A lysine between two methionines, the residue on which biotin carboxyl carrier proteins hold their biotin, marks this binding site. The target is that protein of acetyl-CoA carboxylase from Lactobacillaceae, and the binder is an antibody Fv. All structures and outcomes here are computed, with no experiment to confirm them.

Target: MNLDEIKAVMALMKQNDVTEFEYENDEQRYKLKRGSTQGVPTTQPVAPVEEAVAPVADEPTTINATMVGIFYEAPSPDEKAFVKVGDQVEKGQTIGVIEAMKMMHDVVADHAGKITKVLVANEENVEFDQPLFEIEID

Starting design: VH: QVQLVQSGAEVKKPGASVKVSCKASGYTFTSSYNNWVRQAPGQGLEWMGEIRLDNGNTYYDEKFQGRVTMTRDTSISTAYMELSRLRSDDTAVYYCARSDVPSYQELLYWGQGTTVTVSS VL: DIQMTQSPSFLSASVGDRVTITCRASQSKYYTIAWYQQKPEKAPKRLIYKDSNLDSGVPSRFSGSGSGTEFTLTISSLQPEDFATYYCQQTAYSFSTFGQGTKLEIK

Binder residues are marked HC (heavy chain) or LC (light chain), and unmarked residues belong to the target. Numbering runs sequentially along each chain. The starting design is the first running best.

Problem: What do HC Y33K, LC Q27W and LC F95D do together?

Solution: Predicted affinity decreases, and no reliable pose emerges. Originally, HC Y33 grazes E123, LC Q27 hydrogen-bonds to the M104 backbone, and LC F95 rests against E99 and K102. Aspartate beside E99 may be repelled, but any of the edits could be responsible.

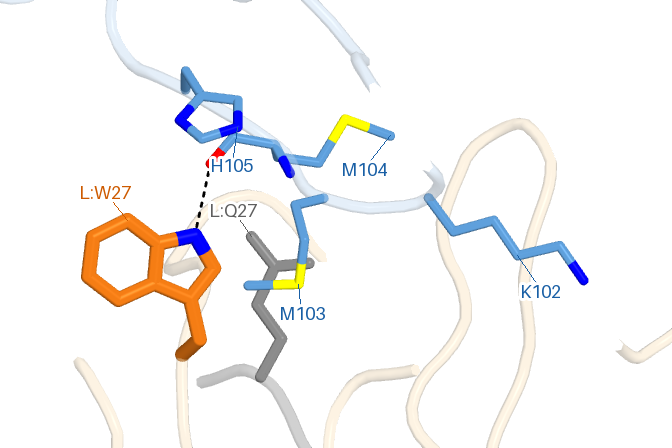
LC Q27W, with the old side chain gray, the new one orange, and target K102, M103, M104 and H105 blue. In every panel, a dashed line is a polar contact in that particular model; the description keeps to bonds found in a majority of the models.

Problem: How does the mutant with HC S103D, HC Y104K and LC Y30F fare?

Solution: It is predicted to be damaging. Both original HC residues, in CDR-H3, lie against P77. LC Y30 nestles among P75, F82, V97 and M104 and hydrogen-bonds to D106. Phenylalanine cannot make that bond, a plausible cost, though the mutant's placement is uncertain.

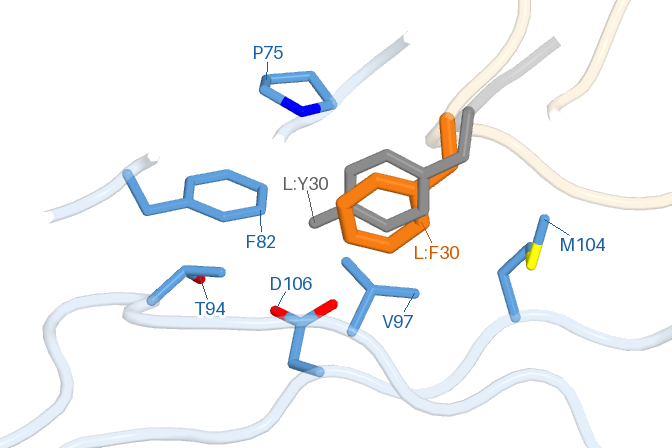
LC Y30F among P75, F82, V97, M104 and D106.

Problem: What follows from LC K29H, LC S94F and LC F95Y?

Solution: The predicted effect is negative, with no dependable pose. LC K29 forms a salt bridge with D106, which a mostly neutral histidine would struggle to keep. LC S94 hydrogen-bonds to E99, as phenylalanine cannot, and LC F95Y adds a hydroxyl to the ring beside K102.

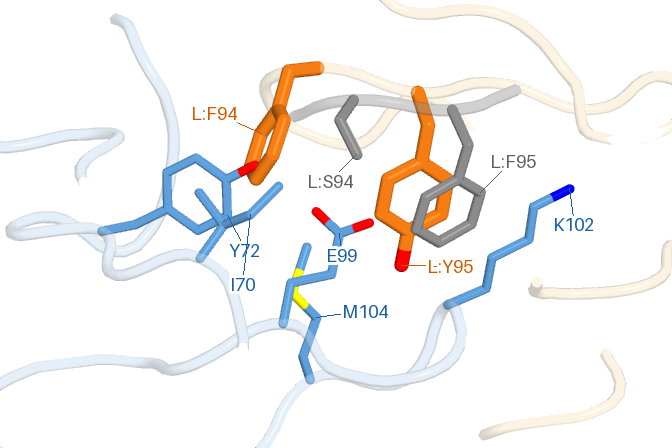
LC S94F and LC F95Y, overlaid on the earlier pose, near Y72, E99 and K102.

Problem: Do HC Y104W, LC K29I and LC Y93W help or hurt?

Solution: Predicted affinity decreases. Isoleucine removes the charge that pairs with D106, while both tryptophans enlarge rings that meet P77. The new contacts are unresolved, so lost charge and added bulk cannot be told apart.

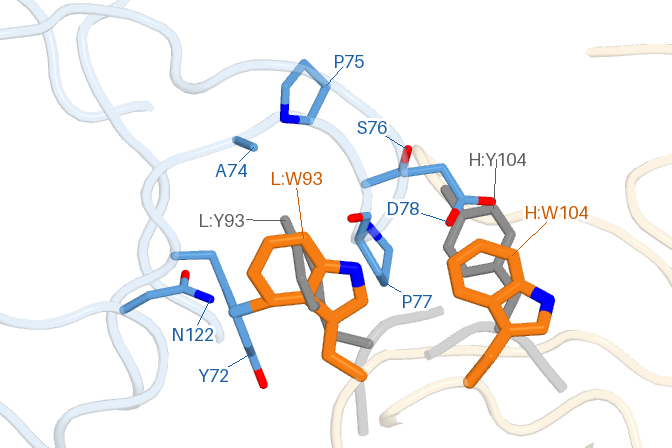
LC Y93W and HC Y104W with Y72, P77 and D78.

Problem: What happens with HC R52P, HC Y104F and LC F95R?

Solution: This mutant is predicted to be damaging and has no clear pose. Proline forfeits the CDR-H2 salt bridge to E123, arginine brings like charge toward K102, and the ring against P77 loses its hydroxyl. Each might contribute.

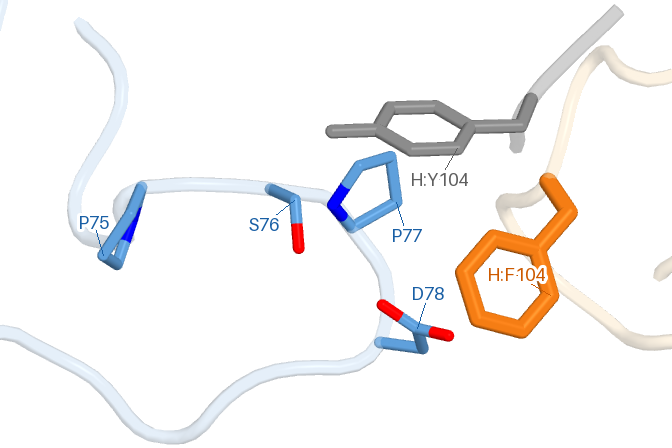
HC Y104F, overlaid on the earlier pose, beside P77 and D78.

Problem: What does LC Y93N, in CDR-L3, do alone?

Solution: Its predicted effect is negative. The tyrosine lies against Y72, P75, S76, P77 and M104 and hydrogen-bonds to the backbone of A74 and S76. Asparagine is probably too small to cover that surface, and the complex cannot be placed reliably.

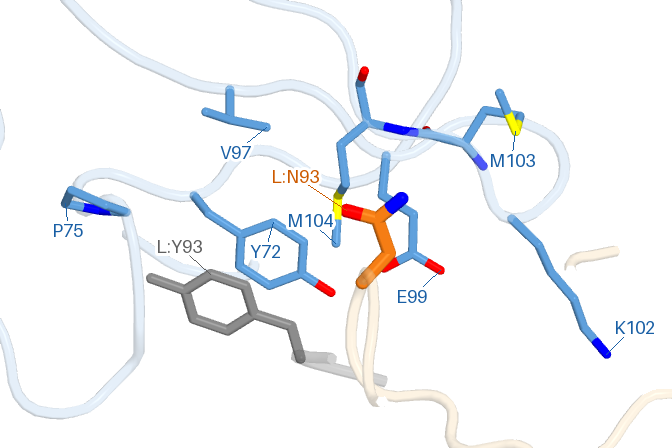
LC Y93N, overlaid on the earlier pose, near Y72, P75 and M104.

Problem: What does LC Y93W do alone?

Solution: Predicted affinity increases, and this mutant becomes the running best. Tryptophan gives up the P75 contact and the S76 hydrogen bond, but keeps the bond to A74 and now presses against A74, N122 and E123. Its broader ring seems to suit this surface. The earlier loss involving this edit therefore probably arises from its companions or the combination.

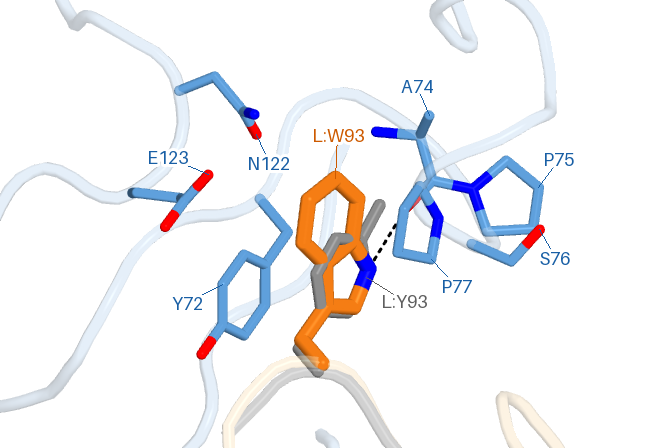
LC Y93W among Y72, A74, P77, N122 and E123.

Problem: How does HC R52Y, in CDR-H2, compare with the running best?

Solution: It is predicted to be damaging, leaving the pose undetermined. Arginine pairs with E123, and neutral tyrosine cannot replace that salt bridge, which suggests that positive charge matters here.

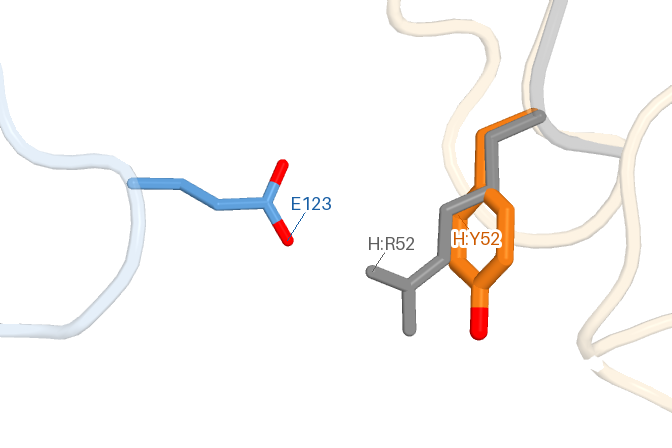
HC R52Y, overlaid on the earlier pose, beside E123.

Problem: What comes of HC Y59N with LC W93N?

Solution: Predicted affinity decreases sharply, and no convincing pose remains. HC Y59 hydrogen-bonds to E123, while LC W93 spans the surface around Y72 and P77. Two short amides probably cannot reach as far as these rings.

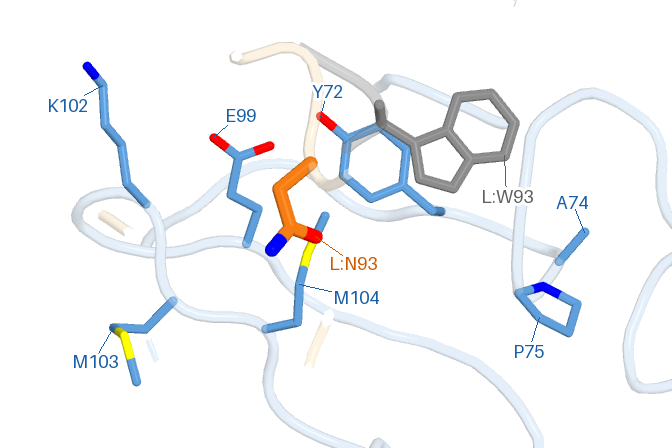
LC W93N, overlaid on the earlier pose, near Y72, A74 and M104.

Problem: What is the effect of HC Y104F with LC S94D?

Solution: The predicted effect is strongly negative. In the running best, HC Y104 hydrogen-bonds to D78, and LC S94 to Y72 and E99. Both hydroxyls disappear, and aspartate may repel E99, though there is no trustworthy pose to show it.

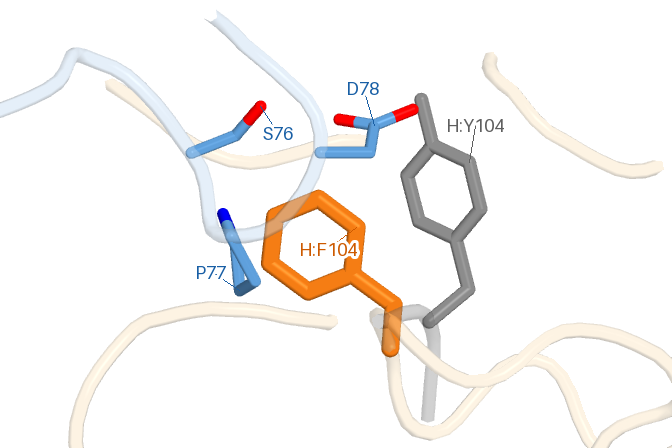
HC Y104F, overlaid on the earlier pose, with S76, P77 and D78.

Problem: How do HC R52K, HC E106S and LC S94T fare?

Solution: They are predicted to be advantageous, and all enter the running best. Lysine keeps the E123 salt bridge. Threonine keeps the hydrogen bond to Y72 and adds packing there, but loses the bond to E99. HC position 106 makes no lasting contact before or after. Elsewhere, LC Y31 engages E99, K102 and M104, while HC Y104 loses its D78 bond and LC W93 leaves M104. No single edit can take the credit.

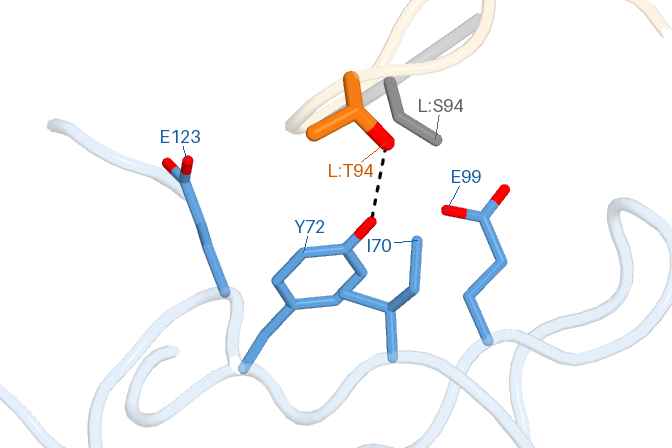
LC S94T with I70, Y72, E99 and E123.

Problem: What results from HC Y104P, LC Y31G and LC T94S?

Solution: Predicted affinity decreases steeply, and the pose is uncertain. Glycine removes a CDR-L1 side chain that touches M104 and hydrogen-bonds to E99 and the K102 backbone. Proline may distort CDR-H3 beside P77, and serine may surrender packing against Y72.

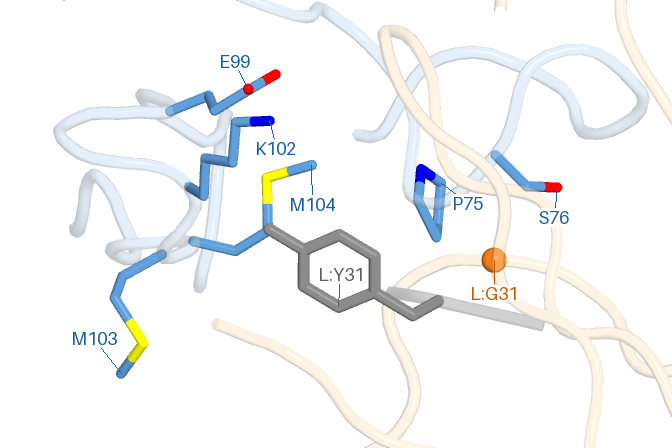
LC Y31G near E99, K102 and M104.

Problem: What does HC Y104K, in CDR-H3, do by itself?

Solution: The edit is predicted to be damaging. Tyrosine rests on P77, whereas lysine only brushes it. HC Q105 gains a hydrogen bond to D78 and LC W93 regains M104, but HC K52 loses its E123 salt bridge, HC Y59 its I70 contact and LC Y31 its E99 bond. The losses apparently outweigh the gains.

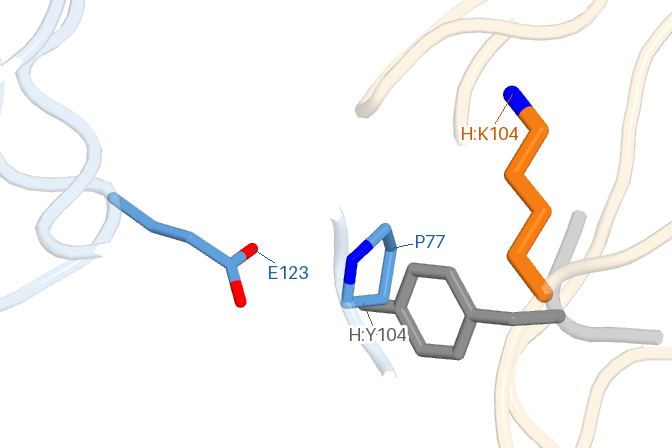
HC Y104K with P77 and E123.

Problem: What happens when HC P102D, HC Y104K and HC Q105L come together?

Solution: The predicted effect is positive, making this the running best. Lysine now lies along P77 and D78, its backbone hydrogen-bonding to D78. Leucine meets P77, where glutamine has no stable contact, and HC position 102 still only skims D78. LC K50 gains packing against D78, while contacts from HC Y33 to E123, HC Y59 to I70 and LC Y31 to E99 are lost. The lysine's value seems to depend on its neighbours.

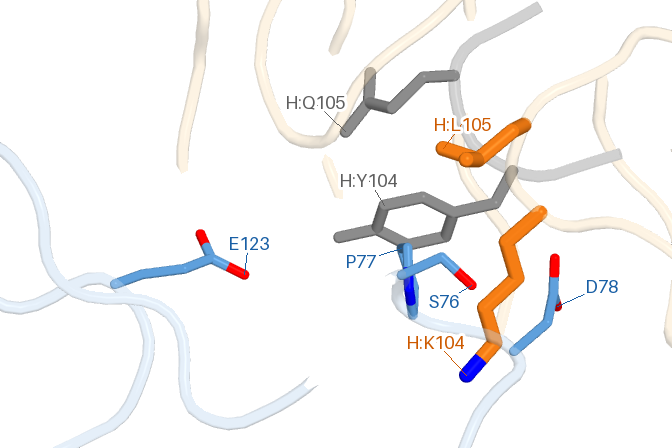
HC Y104K and HC Q105L beside S76, P77 and D78.

Problem: How does the mutant with HC S103G and LC Y30F compare?

Solution: It is predicted to be severely damaging, with no settled pose. The serine hardly reaches D78, though glycine could loosen its loop. LC Y30F again removes the hydroxyl that bonds to D106, a likely cost that neither mutant isolates.

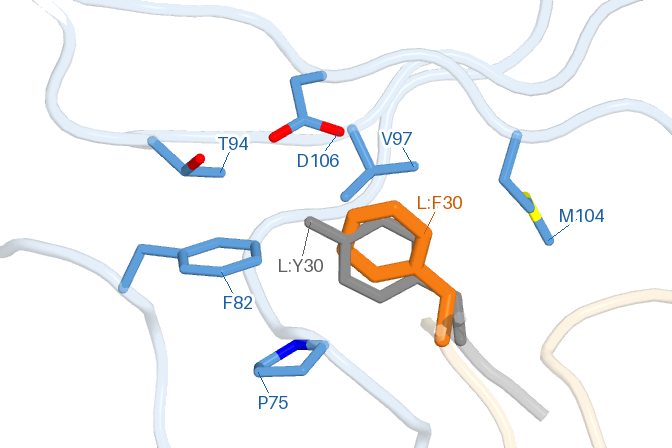
LC Y30F with P75, F82, V97, M104 and D106.

Problem: What does LC W93E do?

Solution: Predicted affinity decreases greatly. Glutamate replaces the broad ring lying against Y72, the A74 to P77 loop, N122 and E123. The new arrangement is unclear, but lost packing and repulsion from E123 are plausible causes.

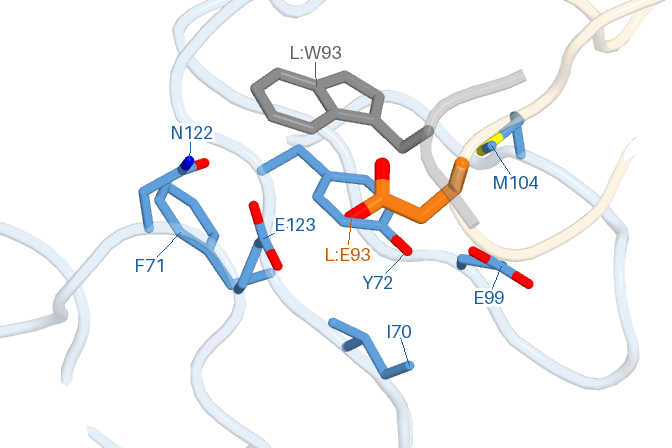
LC W93E, overlaid on the earlier pose, near Y72, E99, N122 and E123.

Problem: What follows from HC V101E in CDR-H3 and LC T91S in CDR-L3?

Solution: Predicted affinity increases, and both edits join the running best. HC position 101 only grazes D78 with either side chain, and LC position 91 has no persistent contact. Elsewhere, LC Q27 stops touching M103. The contacts do not explain the gain.

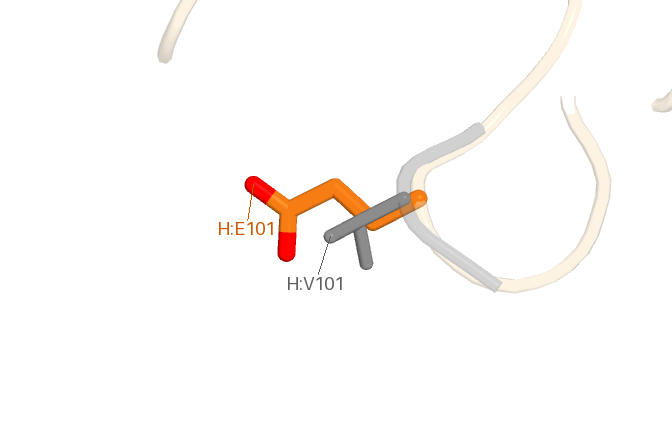
HC V101E, with no target residue near enough to draw.

This mutant is the overall best, predicted to be far better than the start, with a confidently modelled interface.

Final design: VH: QVQLVQSGAEVKKPGASVKVSCKASGYTFTSSYNNWVRQAPGQGLEWMGEIKLDNGNTYYDEKFQGRVTMTRDTSISTAYMELSRLRSDDTAVYYCARSDEDSKLSLLYWGQGTTVTVSS VL: DIQMTQSPSFLSASVGDRVTITCRASQSKYYTIAWYQQKPEKAPKRLIYKDSNLDSGVPSRFSGSGSGTEFTLTISSLQPEDFATYYCQQSAWTFSTFGQGTKLEIK

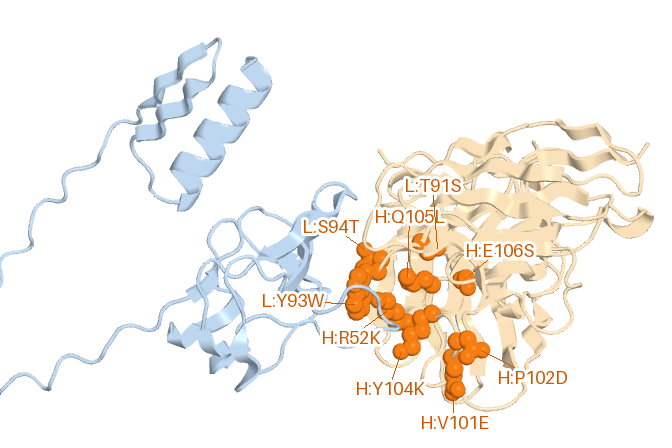
The whole final complex, with the target pale blue, the binder pale orange and side chains that differ from the start as orange spheres.

The predictions favor an aromatic core: tryptophan at LC 93 against Y72 and the loop around P77, tyrosine at LC 30 between a hydrophobic patch and D106, and phenylalanine retained at LC 95 beside K102. A small hydroxyl-bearing residue at LC 94 suits Y72 and E99.

Around that core, they favor complementary charges. Lysine or arginine at HC 52 meets E123, supported by HC Y59, while LC K29 pairs with D106, LC K50 with D78, and framework HC D61 with K102. At P77 and D78, HC K104 is favored together with HC D102 and HC L105, but not alone.

They disfavor a small polar or acidic residue at LC 93 and tyrosine in place of the charge at HC 52. Less certainly, because the edits come in groups, they argue against removing the LC Y30 hydroxyl or the LC Y31 ring, putting bulk or an acid at LC 94, and placing either charge at LC 95.